# Reviewing a helical minibinder against Microcystis Avd

Target, the diversity-generating retroelement protein Avd from Microcystis: MLNFIKAMKELSVIQKCYDLVKWYVPIIERFPRVHKFTIGDRVINQLYNILENLIRAKFAKSKLAKLEYINTELAVLRHQTRLLLDFKLIDLKRYEYVSQLIDELGGELGNWIKSQREREAKPD

Starting binder, 63 residues: MTEQELTERLERLLERFNDRVREILEGRSPGESPAVVFQKYYDAERRFFAAVARVFARYEAEQ

Backbone model:
């Protein structure tokens, strides 16, 4: 049962990332062409990179390095999202909303990293 | 069904789901769109949750 509960928590992190993708894609699809195929593509590719690496980390034997990489990539996504606000591609209300979603994902990813460090540091 | 049997069934479902995901990731074609890979993953996840729900429904019906 504990293995099942742990797996469900890890799937929740993946689901939150999938929800971010579902939020960004239709918004980016409506960007002016000059921005859609530049920063828009960069953001979509970053989201797919994070999502794929979360899935791979869950099924990897050694997870910690991948999870820490994903945490760095989430920080990149935060900066890219700020550029969307600065270029007026999203308004302040959308920026605040998605920033909260990113923070929630980052918090759960941080919990997963902490748990993984404790598991790998346990004596015997 | 006992709690031990419930646990064993859920862990078997989890193992099958994990095997399917590994197959999806290892079988990715070089030109395959990320959206297609994620659609395959999401379909597998949905089937997993449906199977989990059926196991819990059977367990509860037998209490």

The binder lays two helices across a mostly helical site on Avd. At one end are the target's Met1, Phe4, Ala7, Met8 and Leu11. Further along lie Ile14, Tyr18, Tyr48, Leu51, Ile55 and Phe59, with polar Gln15, Glu52, Arg56 and Lys58 among them. All structures and binding outcomes here are computed, and none has been tested by experiment.

Each mutant is made from the incumbent, the best design so far, and compared with it. Edits always refer to binder residues.

## 1. E11L

E11L is predicted to bind far more weakly. In helix 1, Glu11 hydrogen-bonds to the backbone of the target's Met1. Leucine cannot make that bond, and the mutant has no reliable docking position. A polar side chain may suit this spot, though the lost bond need not explain the whole drop.

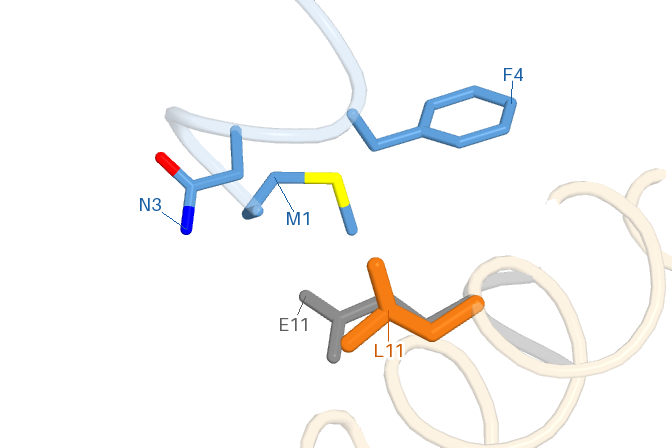
E11L is shown near target Met1, Asn3 and Phe4, with the old side chain gray, the new one orange and target residues blue. Each close-up shows one of several predicted models, with close polar atoms joined by dashes; only those that persist from model to model count as bonds in the text.

## 2. F17A + L25W

F17A + L25W ranks far worse. Both positions are in helix 1, where Phe17 rests on target Leu11 and Leu25 on target Ile55 and Arg56. The model cannot place this mutant with confidence. Alanine could leave a gap and tryptophan could crowd its neighbors, but the two effects cannot be separated.

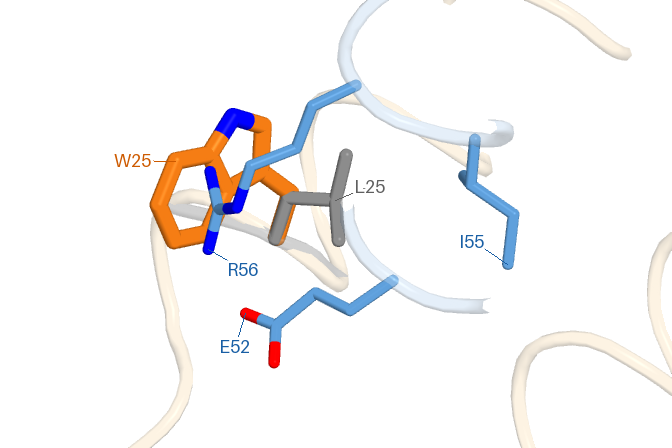
L25W, laid onto the earlier design's pose, is shown with target Glu52, Ile55 and Arg56.

## 3. F17Y

With F17Y, predicted binding is essentially unchanged. Tyrosine keeps the ring against target Leu11. Elsewhere, binder Asn18 gains a hydrogen bond to target Lys58, binder Arg28 settles against target Glu52, and binder Phe38 trades target Glu52 and Ile55 for Tyr18. The hydroxyl seems tolerated, but the edit is not kept.

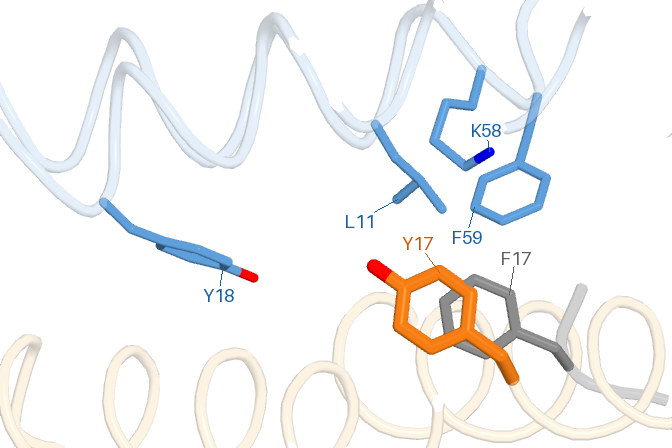
F17Y is shown with target Leu11, Tyr18, Lys58 and Phe59.

## 4. F48L + F49L

F48L + F49L ranks about level with the incumbent. In helix 2, Phe48 covers target Phe4, Met8 and Leu11, while Phe49 meets Met8. The leucines only graze Leu11 and Met8, respectively. So much lost contact costs surprisingly little, suggesting that these positions need not be aromatic. The incumbent stays.

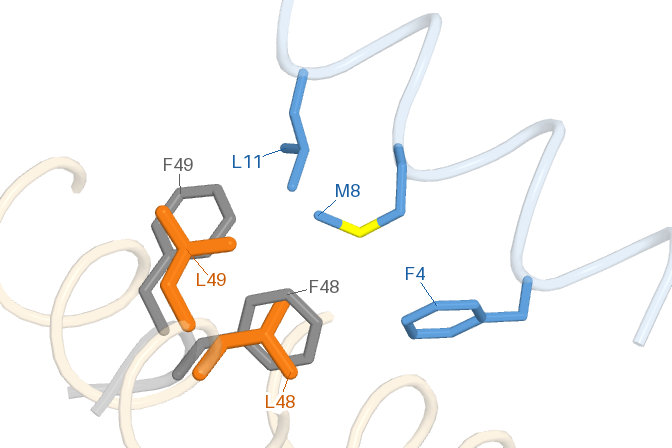
F48L + F49L is shown with target Phe4, Met8 and Leu11.

## 5. L6A + R28D

L6A + R28D is a poorer predicted binder. Alanine gives up the contact of Leu6, in helix 1, with target Met1, and binder Leu10 loses Met1 too. In the loop, Arg28 forms a salt bridge with target Glu52 despite the like-charged target Arg56 nearby, whereas aspartate makes no lasting contact. Either loss could account for the decline.

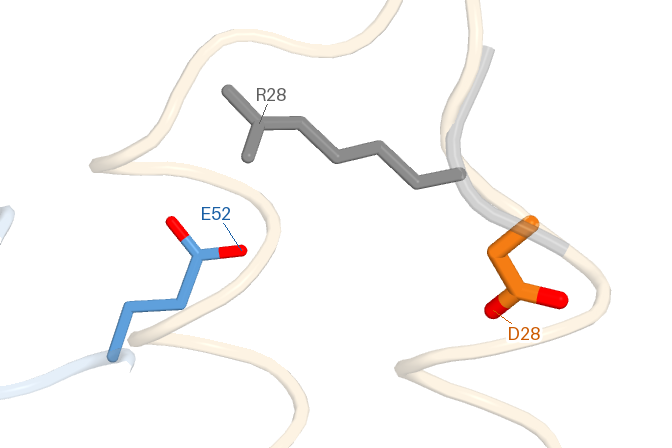
R28D is shown with target Glu52.

## 6. V21N + F38K + F49N

V21N + F38K + F49N is computed to be very unfavorable. In the incumbent, Val21 touches target Phe59, Phe38 sits among target Tyr48, Leu51, Glu52 and Ile55, and Phe49 meets target Met8. No dependable binding arrangement remains. Burying polar or charged groups at these largely nonpolar contacts probably costs too much, though no single edit can be blamed.

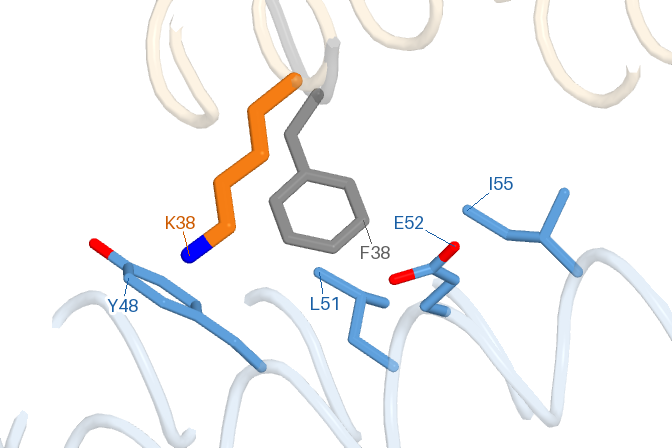
F38K, laid onto the earlier design's pose, is shown with target Tyr48, Leu51, Glu52 and Ile55.

## 7. L14V + F48K

The modelled interaction gets much weaker with L14V + F48K, and the binder's placement becomes uncertain. Leu14, in helix 1, lies against target Ala7, and valine is both shorter and less suited to a helix. Lysine at 48 brings a charge to the greasy patch of target Phe4, Met8 and Leu11. The charge is a plausible cause, but valine may contribute.

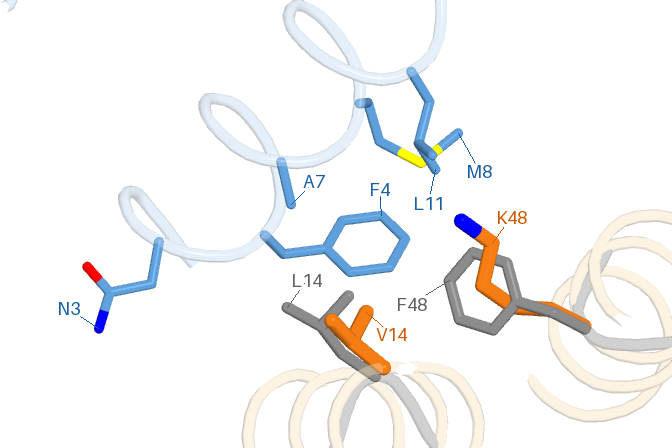
L14V + F48K, laid onto the earlier design's pose, is shown with target Asn3, Phe4, Ala7, Met8 and Leu11.

## 8. Y42F

Y42F is predicted to bind more tightly and becomes the incumbent. In helix 2, Tyr42 leans on target Tyr18. Phenylalanine keeps that contact and also reaches target Ile14 and Leu51. Without the hydroxyl, the ring can presumably settle further into these hydrophobic surroundings.

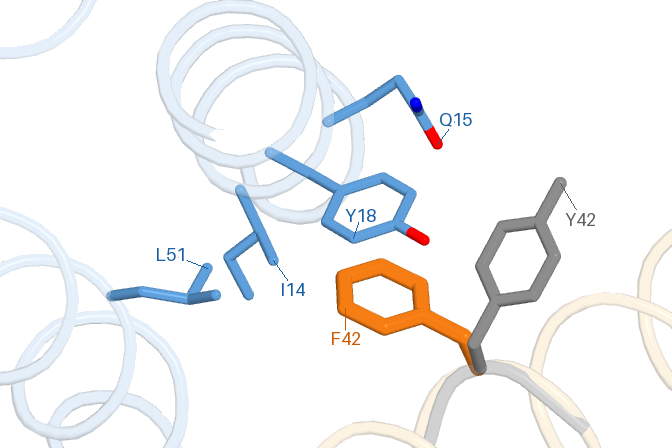
Y42F is shown with target Ile14, Gln15, Tyr18 and Leu51.

## 9. L25F + E45R

L25F + E45R ranks better, and both edits are carried forward. Leu25 contacts target Ile55, Arg56 and Phe59. Phenylalanine exchanges Phe59 for Glu52, and its backbone hydrogen-bonds to Arg56.

In helix 2, Glu45 only brushes target Leu11 and Gln15. The longer arginine lies along Leu11 and hydrogen-bonds to its backbone and to Gln15. Binder Phe42 loses target Ile14 and Leu51, so the new contacts appear to outweigh that loss. Either edit could supply the gain.

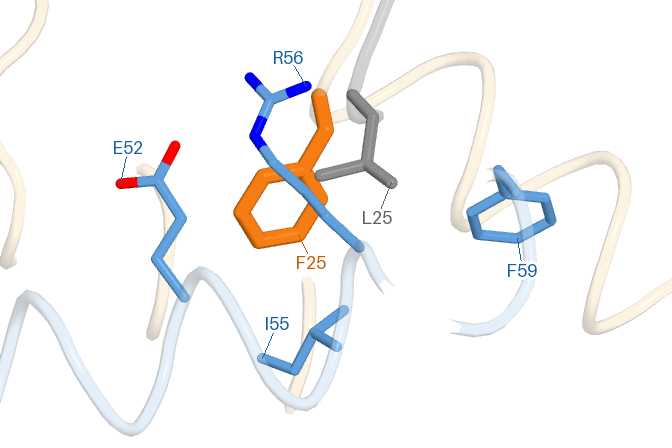
L25F is shown with target Glu52, Ile55, Arg56 and Phe59.

## 10. F17H + F48E

F17H + F48E is a much poorer predicted binder, with no trustworthy docked structure. Binder Phe17 and Phe48 both touch target Leu11, and Phe48 also covers Met8. Histidine and glutamate would make that nonpolar contact polar. As in mutant 7, a charge at 48 accompanies a large drop, again with a second edit present.

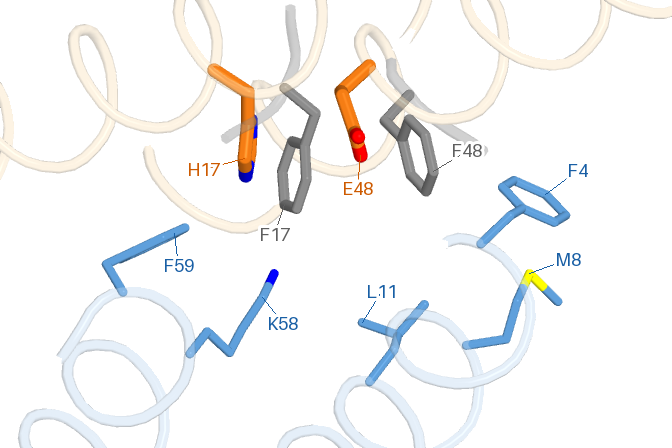
F17H + F48E is shown with target Phe4, Met8, Leu11, Lys58 and Phe59.

## 11. E11D + R22W + Y41L

E11D + R22W + Y41L ranks far worse and cannot be docked with confidence. Aspartate shortens the side chain that bonds to the backbone of target Met1. Tryptophan replaces Arg22, which lies against target Phe59, and leucine removes the helix 2 ring that covers target Ile14 and Ile55. Any of these could spoil the fit.

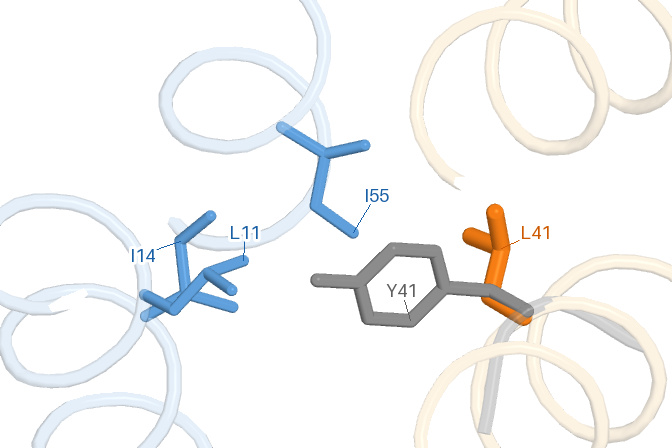
Y41L, laid onto the earlier design's pose, is shown with target Leu11, Ile14 and Ile55.

## 12. F17M

F17M is predicted to bind more weakly. Methionine touches target Leu11 just as phenylalanine does, so the contacts do not explain the decline. A flexible chain may fill this space less well than a ring when its neighbors are unchanged.

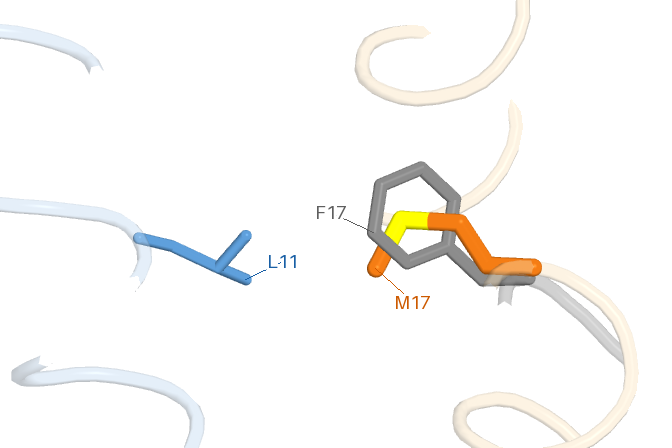
F17M is shown with target Leu11.

## 13. V21A + E26D + R58E

V21A + E26D + R58E leaves the modelled interaction about the same. Ala21 only skims target Phe59, which valine packs against. Asp26, in helix 1, gains a salt bridge to target Arg56 where glutamate has no stable contact, and binder position 58 stays off the interface.

Binder Phe25 no longer packs against Arg56, and binder Glu11 loses its bond to target Met1, so that bond looks dispensable here. Gains and losses may cancel, and nothing is kept.

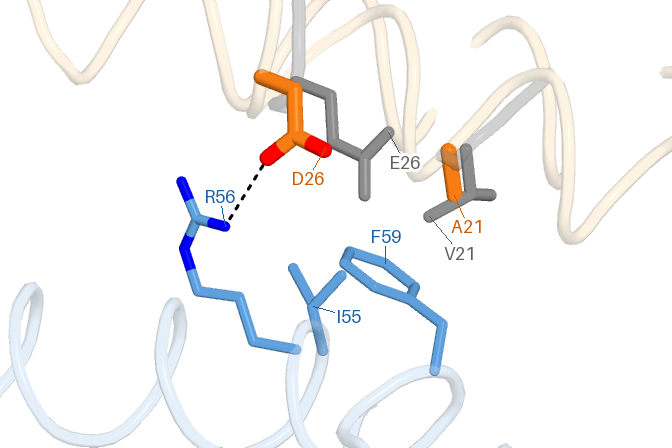
V21A + E26D is shown with target Ile55, Arg56 and Phe59.

## 14. F49V

F49V is computed to be unfavorable. In the incumbent, Phe49 reaches target Met8 and Leu11, while valine holds neither. Leucine is tolerated here in mutant 4, albeit in an earlier design and with another edit. Valine's shorter reach or poorer fit in a helix may make the difference.

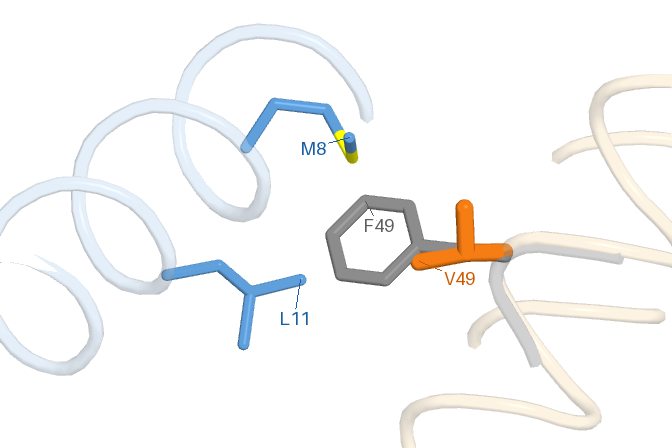
F49V is shown with target Met8 and Leu11.

## 15. V52Y + F56L

With V52Y + F56L, the modelled interaction gets far weaker. Near the end of helix 2, tyrosine keeps the contact of Val52 with target Phe4, while leucine loses the slight one made by Phe56. Binder Leu6 and Leu10 both lose target Met1. The bulky tyrosine may displace the target's N-terminus, although F56L could also be responsible.

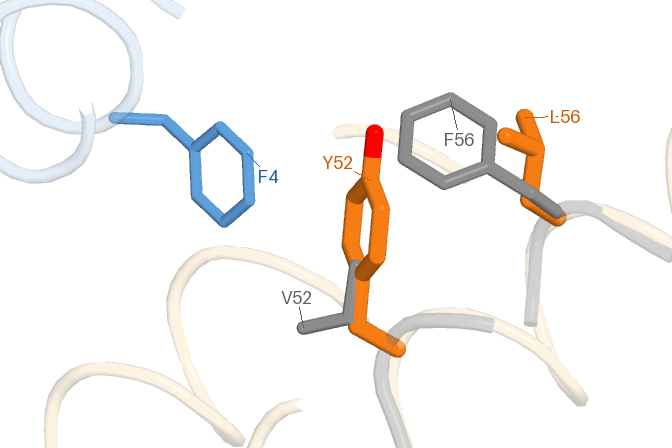
V52Y + F56L is shown with target Phe4.

## 16. F38P

F38P is predicted to bind much more weakly. Proline still touches target Tyr48 and Leu51 but loses the ring's contacts with Glu52 and Ile55. It also lacks the backbone NH that helps hold a helix together, so both reduced coverage and distortion of helix 2 are plausible causes.

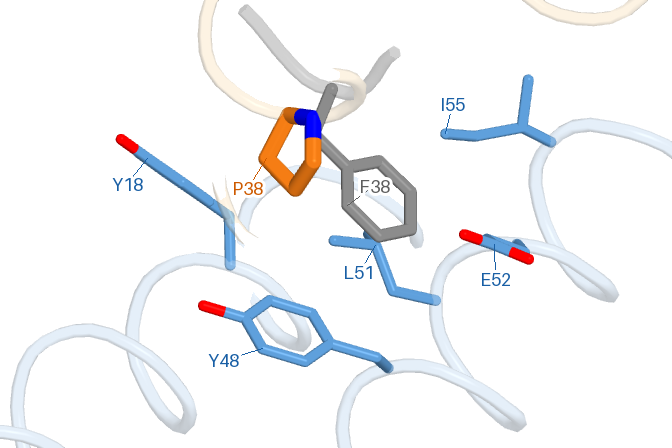
F38P is shown with target Tyr18, Tyr48, Leu51, Glu52 and Ile55.

## 17. F17M + V21A + V36A

F17M + V21A + V36A is a better predicted binder and becomes the incumbent. Met17 has no stable contact with target Leu11, Ala21 still meets target Phe59, and position 36, in helix 2, stays clear of the target. Binder Arg22 gains a hydrogen bond to the backbone of Phe59, and binder Phe42 regains target Leu51. Lost are Glu11's bond to target Met1, Phe25's packing against target Arg56 and Arg45's bond to target Gln15.

F17M alone ranks worse, and V21A is part of a neutral mutant, so the gain seems to depend on the combination or on V36A. Smaller side chains may let the helices settle differently, but the contacts give no clear explanation.

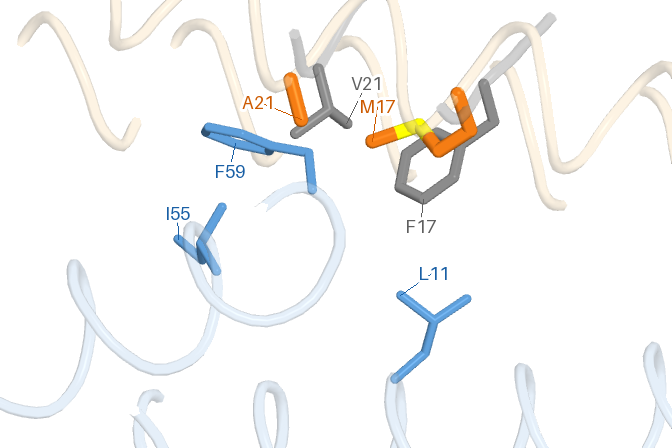
F17M + V21A is shown with target Leu11, Ile55 and Phe59.

## What the predictions favor on Avd

Mutant 17 is the best design overall. It carries F17M + V21A + L25F + V36A + Y42F + E45R, has a confidently modelled interface and ranks far better than the start.

Its sequence: MTEQELTERLERLLERMNDRAREIFEGRSPGESPAAVFQKYFDARRRFFAAVARVFARYEAEQ

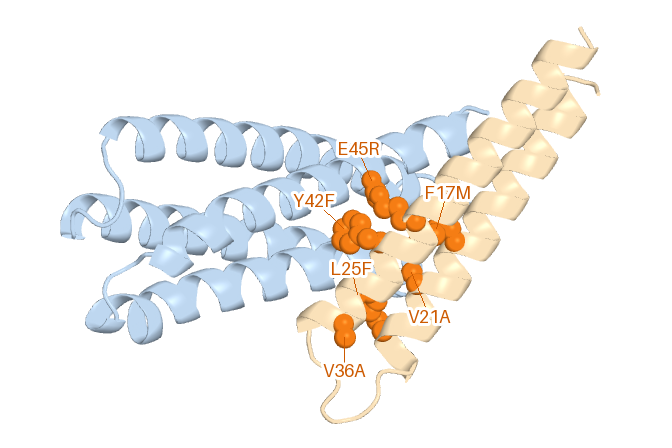
The final complex is shown with the target pale blue, the binder pale orange and side chains that differ from the start as orange spheres.

The predictions favor a hydrophobic binder face with aromatic residues along helix 2. Phe38 covers target Tyr48, Leu51, Glu52 and Ile55, and Tyr41 covers target Ile14 and Ile55. Phenylalanine outranks tyrosine at 42, beside target Tyr18 and Leu51. Binder positions 48 and 49 suit large nonpolar side chains against target Met8 and Leu11, with leucine tolerated. The best design also keeps Leu6, Leu10, Leu14 and Val52 around target Met1, Phe4 and Ala7.

Phe25, over target Ile55, and Arg45, bonded to the backbone of target Leu11, are favored as a pair. Binder Arg22 and Arg28 add polar links to target Phe59 and Glu52. Glutamate remains the safer choice at binder position 11, even though its hydrogen bond comes and goes. Position 21 can be small, while methionine at 17 is favored only alongside other edits.

The edits most clearly disfavored are leucine at 11, proline at 38 and valine at 49. Charges at 38 or 48 and added bulk at 52 are also best avoided, though that evidence comes only from combined edits.